The target was a YbaB/EbfC family DNA-binding protein from Rhodococcus, possibly a single domain of it. The site lay mainly on its strands and adjoining loops, with a helix alongside. The binder was a 119-residue nanobody, numbered sequentially rather than by an antibody scheme. Structures and binding effects here, however plausible, were only predicted, never measured.

Target sequence: MTEPLEGLISRGQRALNSMQGAAETLAGLRIVHRSPDGVVEVEVDSHGAVVGLDLAPDLTRESASRLGSIIVATAETAARDALARREVILRDMQSSLTET

Starting nanobody: QVQLVESGGGLVQAGGTLKLSCAASGSIGRITRMAWYRQAPGKQRELVASIRSLGSTRYADSVKGRFTISKDNAENTLYLRMNSLKPEDTAVYYCKARVIDYGLAENYWGQGTQVTVSS

Co-folded model of the target and the binder:
């Protein structure tokens, strides 16, 4: 049996579902990373953009320069993790779309 | 799956104090924020106070200086100490938890506890 119209529609629907699933996963992706000393926690989205920052309430022993370095390092780690997860999600979606 | 159970509501005279509790249980994941919301009859649910995982807090202007949000070190119980209560604080108070599990953020709500402040 050659590819009837129902088969083509079914494959198209599965591809659409795969793309919608990836989009939903990326839109909801949130990665949280806490600094090793526990004074900073950063949340990023699927692009690695910072969408949340939390600081321990007692920071009287931290200089502003050191706190800034901890925030940047924590954000970089969270962003690297988020971008790696984003790459996997997109690669899996792309693989499902390239079948012929 | 997270379950939230509030307690500590009740009837109190204006100027009085109440302490609300919210116990979180279940497959908790990483709780990034917990909050108290309230809803008076005929009004929209509003944020009262929130606390993030490291302890930073935020308060609605109407409750600043009167209410204190806190959580225990196990991060499974949220508290709201309400001082200098006013009749306009009368509402159902809801606990909310924001959880990230497997990279996905989910919000969970408790069923609410009634607070009634008599004049």
């Amino acid at each position: 049996m050659t590819e009837p119209l129902e088969g083509l529609i079914s494959r198209g629907q599965r591809a659409l579902n795969s793309m919608q699933g990836a989009a939903e996963t990326l839109a909801g992706l949130r990665i949280v990373h806490r600094s090793p000393d526990g004074v900073v926690e950063v949340e990023v989205d699927s692009h690695g953009a910072v969408v949340g920052l939390d600081l321990a309430p007692d920071l009287t022993r931290e200089s502003a320069s050191r706190l800034g370095s901890i925030i940047v390092a924590t954000a970089e780690t969270a962003a690297r993790d988020a971008l790696a997860r984003r790459e996997v999600i997109l690669r899996d979606m792309q693989s499902s779309l390239t079948e012929t | 799956q997270v379950q939230l159970v509030e307690s500590g509501g009740g009837l109190v005279q204006a100027g009085g104090t109440l302490k609300l509790s919210c116990a979180a249980s279940g497959s908790i994941g990483r709780i990034t924020r917990m909050a108290w919301y309230r809803q008076a009859p005929g009004k929209q649910r509003e944020l009262v106070a929130s606390i993030r995982s490291l302890g930073s807090t935020r308060y609605a202007d109407s409750v600043k200086g009167r209410f204190t949000i806190s959580k225990d070190n196990a991060e499974n119980t949220l508290y709201l100490r309400m001082n200098s209560l006013k009749p306009e604080d009368t509402a159902v108070y809801y606990c909310k938890a924001r959880v990230i599990d497997y990279g996905l953020a989910e919000n969970y709500w408790g069923q609410g506890t009634q607070v009634t402040v008599s004049s």

Initially, the nanobody's CDR2 loop lay against the target's Arg34, Glu41 and Asp54, while CDR3 met the target's Arg30, Val32 and Glu43. Each round modified the current lead, the best design so far, and was compared with it.

## Round 1

The variant with Leu54 to Asn, Ile100 to Lys and Gly103 to Ser was a drop, predicted to bind far worse. It could not be placed reliably on the target. Leu54 in CDR2 had nestled among target residues including Val40 and Leu55. In CDR3, Ile100 had rested on the target's Arg30 and Val32, and Gly103 had hydrogen-bonded to the Arg30 backbone. Losing hydrophobic contact may have contributed.

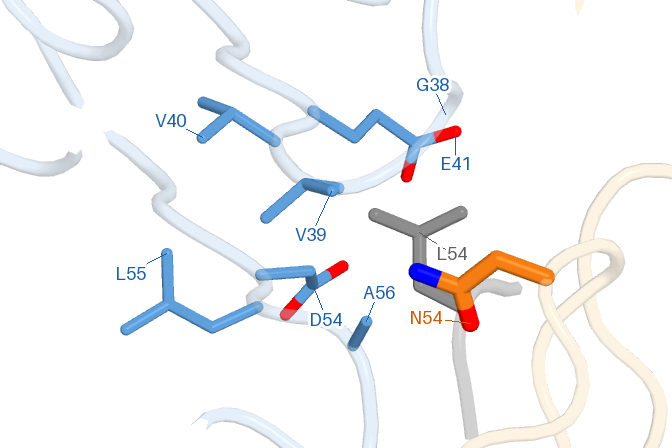
Leu54 to Asn near target Val40, Asp54 and Leu55, with the old side chain gray, the new one orange and target residues blue. In every panel, a dashed line is a polar contact in that particular model; the text counts only contacts that most of the models share.

## Round 2

In this binder, Thr32 to Pro with Tyr102 to Phe reduced predicted binding. Either residue at CDR1 position 32 only grazed the target's Val32 and Glu41. Phe102 gained a backbone hydrogen bond to target Arg85, and Leu54 reached target Ala56. These contacts did not explain the decline, though proline may have constrained CDR1.

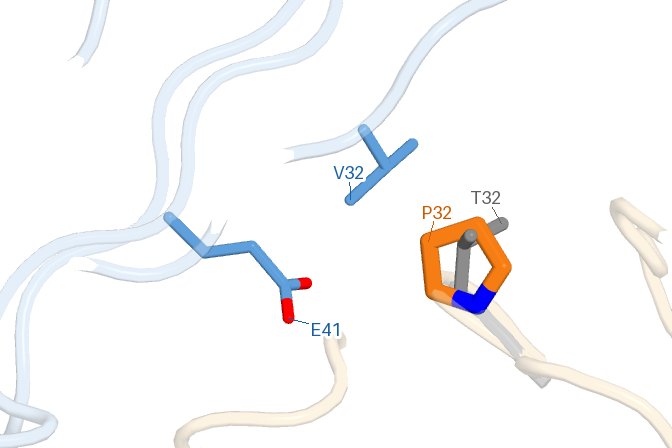
Thr32 to Pro beside target Val32 and Glu41.

## Round 3

The modelled interaction benefited from Ser53 to Arg and Ser56 to Thr, and this variant became the current lead. Ser53 had hydrogen-bonded to the target's Arg34 and Glu41. Arg53 formed a salt bridge with Glu41, despite the like charge of Arg34 nearby. Thr56 kept serine's hydrogen bond to target Asp54, leaned against that residue and added backbone hydrogen bonding involving Asp54 and Leu55. The binder's Arg52 also paired with target Glu43. The pair plausibly suited this acidic patch through added charge and a closer fit.

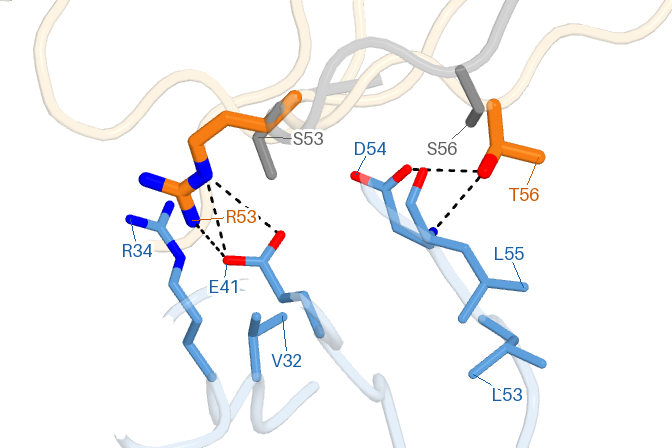
Ser53 to Arg and Ser56 to Thr with target Arg34, Glu41, Asp54 and Leu55.

## Round 4

As a result of Gly29 to Asp, Arg98 to Gln and Ile100 to Asp, predicted affinity was gained, and all three were carried forward. CDR1 position 29 stayed clear of the target. Gln98 replaced a salt bridge to target Glu43 with a hydrogen bond, removing a positive charge near target Arg30. Asp100 surrendered isoleucine's packing and only brushed target Val32, while Gly103 switched its backbone pairing from Arg30 to Val32. Relieved repulsion may have helped, but no substitution was isolated.

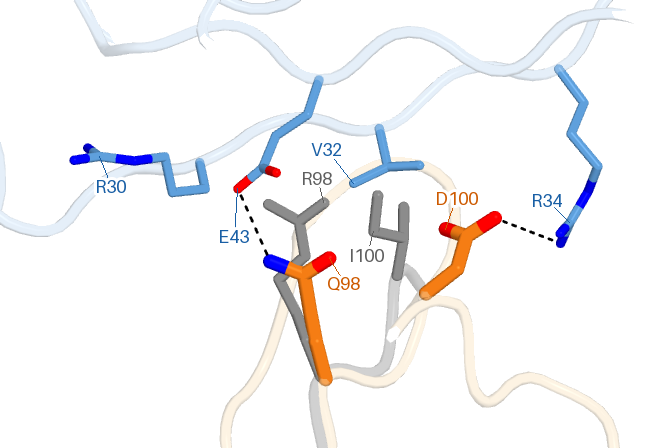
Ile100 to Asp and Arg98 to Gln near target Arg30, Val32 and Glu43, with the old binder overlaid on the new pose.

## Round 5

The variant with Thr32 to Trp, Leu54 to Asn and Thr56 to Tyr was set aside, with far weaker predicted binding. The pose shifted. Asn54 lost leucine's hold on the target's Val39, Val40, Leu55 and Ala56, and Tyr56 traded hydrogen bonds to Asp54 for contact with Ala56 and Pro57. The binder's Arg52 lost its Glu43 salt bridge. New contacts from its Trp32 and Arg33 to target Glu41 apparently could not compensate.

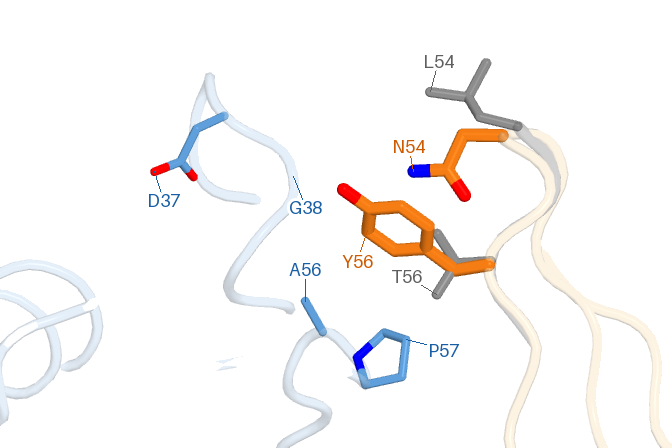
Leu54 to Asn and Thr56 to Tyr near target Gly38, Ala56 and Pro57, with the old binder overlaid on the new pose.

## Round 6

Arg52 to Asn, Gly103 to Tyr and Leu104 to Trp sharply reduced predicted binding, leaving no dependable pose. Asparagine lacked the charge and reach with which Arg52 had engaged target Glu43. Tyrosine may also have crowded the backbone pairing between position 103 and target Val32. Leu104 had been only peripheral.

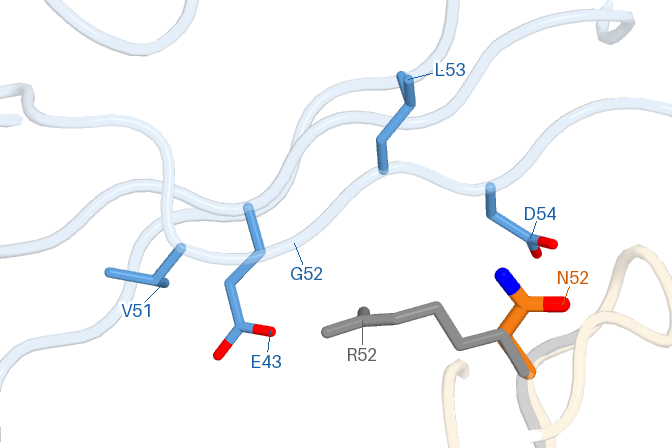
Arg52 to Asn near target Glu43, Gly52 and Asp54, overlaid on the earlier pose.

## Round 7

The modelled interaction suffered badly with Leu54 to Arg and Gly103 to Ser. No credible complex emerged. Arginine brought charge to a largely nonpolar patch of the target, and serine added a side chain where the binder's backbone met target Val32. Either could have been responsible.

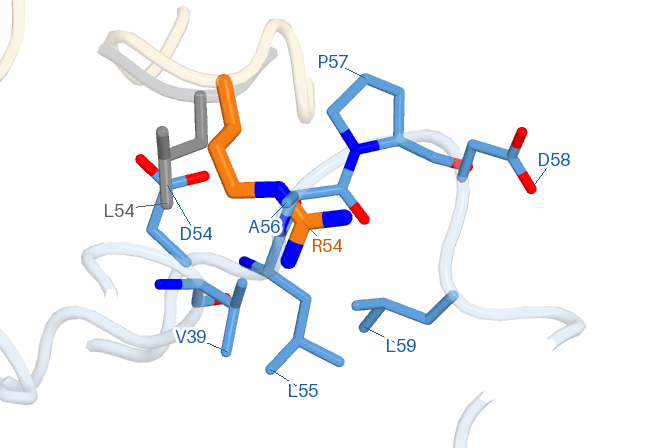
Leu54 to Arg near target Val39, Leu55 and Ala56, overlaid on the earlier pose.

## Round 8

With Thr56 to His and Asp100 to Met, predicted affinity was lost. His56 scarcely reached target Asp54, where threonine had both hydrogen-bonded and packed. Met100 settled against the target's Val32 and Arg34, and the binder's Arg33 paired with Glu43. The lost Asp54 bonds seemed the likelier cause.

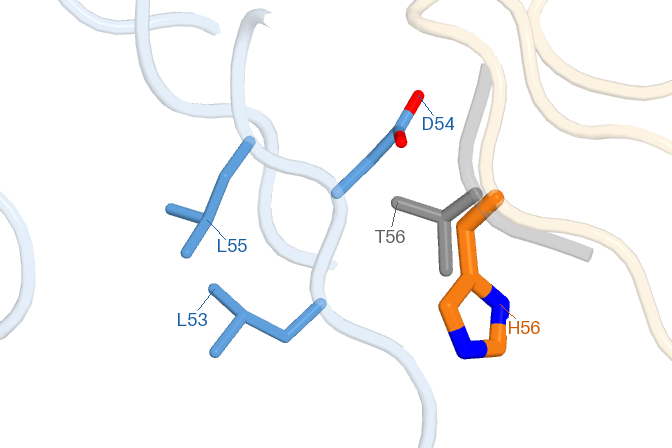
Thr56 to His beside target Leu53, Asp54 and Leu55.

## Round 9

The variant with Leu54 to Phe, Tyr102 to Trp and Gly103 to Pro was another drop, expected to bind far worse. Its placement was uncertain. Phenylalanine stayed hydrophobic but may have been too bulky for leucine's niche. Proline, lacking an amide hydrogen, could have disrupted the backbone pairing with target Val32.

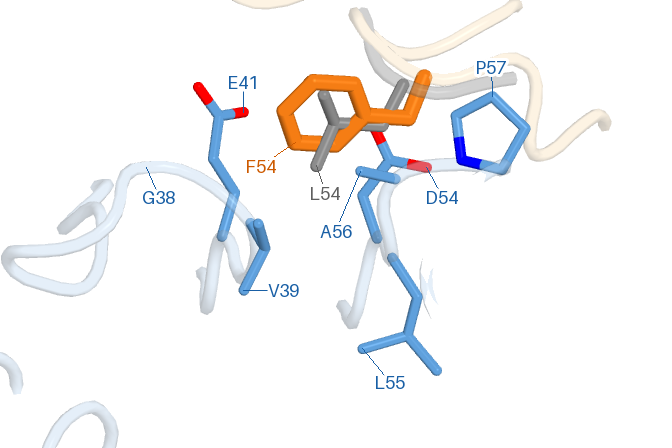
Leu54 to Phe near target Val39, Glu41, Leu55 and Ala56.

## Round 10

In this binder, Gly55 to Leu, Tyr102 to His and Leu104 to Tyr greatly reduced predicted binding. Leu55, like glycine, only skimmed target Asp54, and His102 kept the backbone bond to target Arg85. Tyr104 reached the target's Thr25, Gly28 and Leu29, but the binder's Gly103 and Ala105 lost their backbone pairing with Val32 and Arg30. The new packing may have pulled CDR3 off that strand.

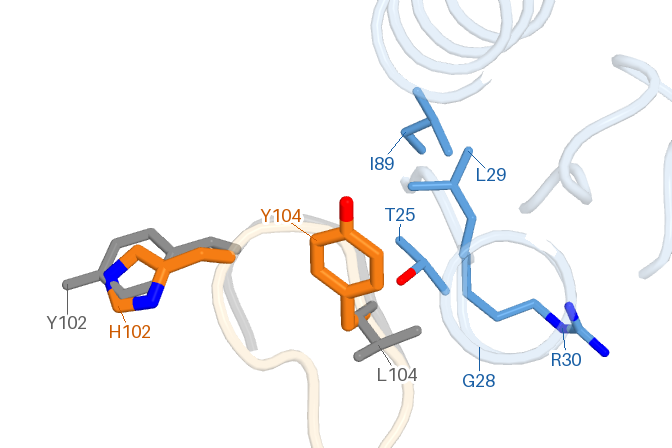
Leu104 to Tyr and Tyr102 to His with target Thr25, Gly28 and Leu29, with the old binder overlaid on the new pose.

## Round 11

The predicted interaction suffered severely under Arg53 to Gly, Leu54 to Tyr and Leu104 to Arg. No trustworthy pose remained. Glycine removed a side chain that had lain against target Arg34, tyrosine enlarged position 54, and Arg104 added positive charge where leucine had approached the target's Arg30 and Arg85. Their effects could not be separated.

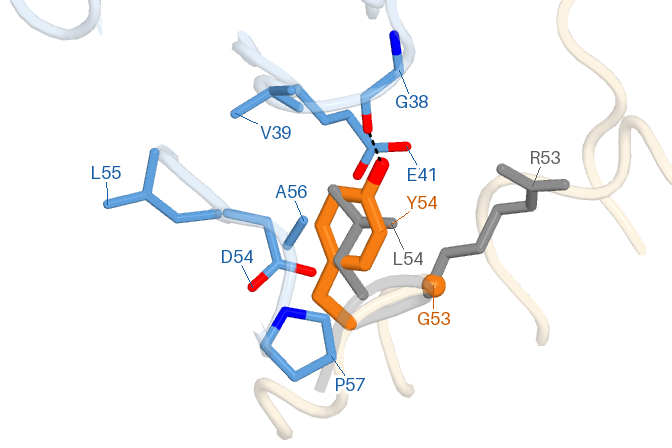
Leu54 to Tyr and Arg53 to Gly near target Val39, Glu41 and Asp54.

## Round 12

As a result of Tyr102 to Trp and Leu104 to Val, predicted affinity was neither gained nor lost to any clear degree, so the current lead stayed. Trp102 preserved the backbone bond to target Arg85, and Val104 rested against that arginine. This tolerance suggested that the other substitutions had driven the loss in round 9.

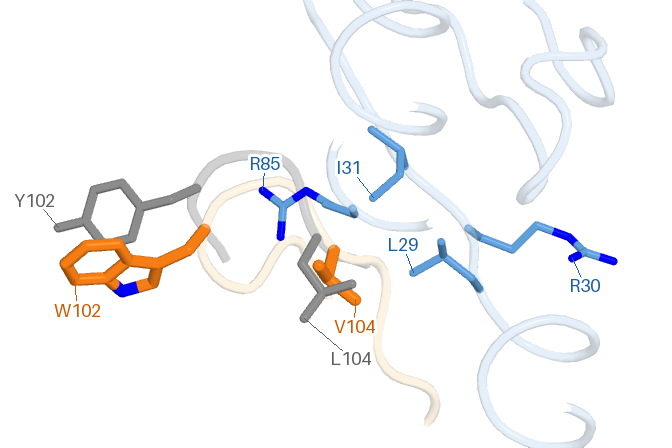
Leu104 to Val and Tyr102 to Trp near target Leu29, Arg30, Ile31 and Arg85.

## Round 13

The variant with Arg53 to Leu and Gly103 to Arg was discarded, predicted to bind far worse. It found no convincing position. Leucine could offer no polar partner to the target's charged Arg34 and Glu41, while arginine put bulk and charge where glycine had paired closely with target Val32.

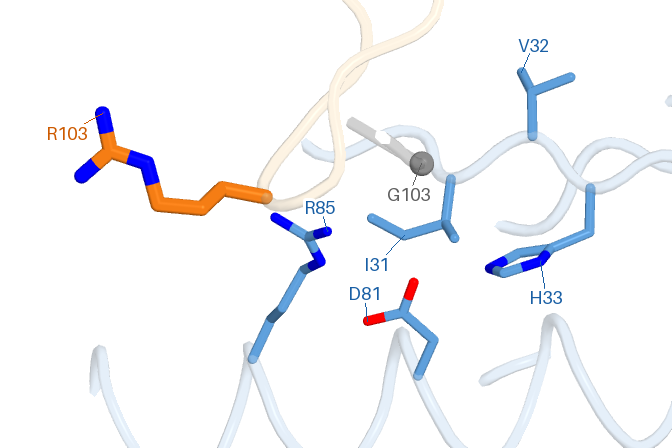
Gly103 to Arg near target Val32, His33, Asp81 and Arg85, overlaid on the earlier pose.

## Round 14

Leu54 to Pro, Asp100 to Gln and Gly103 to Lys cut predicted binding steeply, again without a reliable pose. Proline removed leucine's side chain and the amide hydrogen available for bonding to target Asp54. Lysine probably crowded the pairing with target Val32, whereas Asp100 had had little contact to lose.

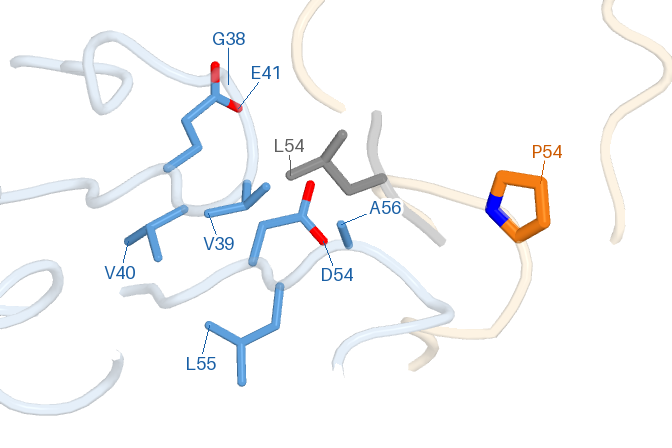
Leu54 to Pro near target Val40, Asp54 and Leu55, overlaid on the earlier pose.

## Round 15

The computed interaction benefited from Arg58 to Asn, Tyr102 to Gly and Glu106 to Val, which gave a new current lead. Neither CDR2 position 58 nor CDR3 position 106 held the target before or after. Gly102 kept the backbone bond to target Arg85, showing that this contact needed no ring. The contacts left the improvement unexplained.

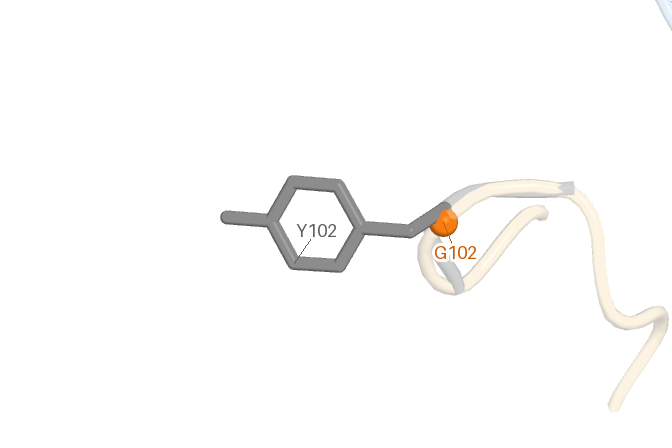
Tyr102 to Gly, with no target residue close enough to be drawn.

## Round 16

With Arg52 to Asn and Asp100 to Phe, much predicted affinity was lost, along with any well-defined pose. Arg52 had bridged to target Glu43 and lain along Gly52 and Asp54. The echo of round 6 implicated its removal, although phenylalanine might also have been too large where Asp100 now sat against target Val32.

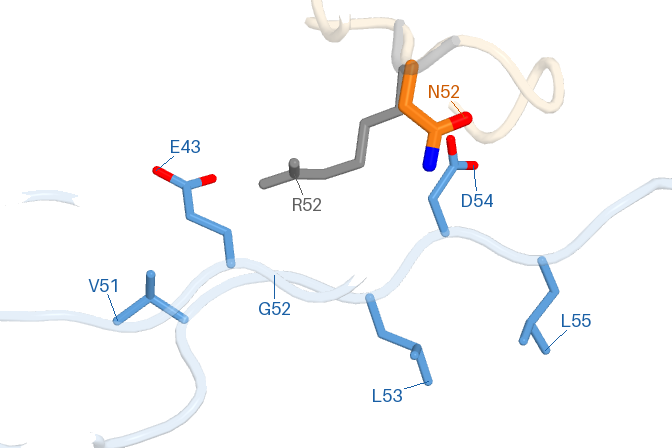
Arg52 to Asn near target Glu43, Gly52 and Asp54, overlaid on the earlier pose.

## What the predictions favored

The best design came from round 15 and also carried the substitutions of rounds 3 and 4. It had a confidently modelled interface and was predicted to bind far better than the start.

Final nanobody: QVQLVESGGGLVQAGGTLKLSCAASGSIDRITRMAWYRQAPGKQRELVASIRRLGTTNYADSVKGRFTISKDNAENTLYLRMNSLKPEDTAVYYCKAQVDDGGLAVNYWGQGTQVTVSS

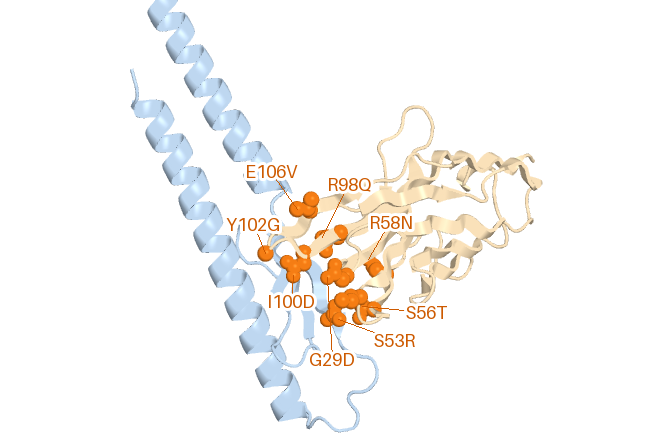
The final complex, with the target pale blue, the binder pale orange and side chains differing from the start as orange spheres.

In CDR2, the predictions favored Arg52 and Arg53 facing the target's Glu43 and Glu41, a small hydroxyl-bearing Thr56 at target Asp54, and Leu54 against the target's Val39, Val40, Leu55 and Ala56. In CDR3, they favored neutral, polar Gln98 at target Glu43, compact Asp100 by target Val32, and backbone hydrogen bonds from positions 102, 103 and 105 to the target's Arg85, Val32 and Arg30. Position 102 accepted very different side chains, but position 103 appeared to need glycine.

Every variant replacing Leu54, Gly103 or Arg52 fared far worse, and rings at position 56 or large side chains at 104 appeared only in poorer designs. Because substitutions always came in groups, these preferences remained inferences. Overall, the predictions favored preserving the leucine contact, the salt bridges and the backbone pairing, and avoiding extra bulk that disturbed them.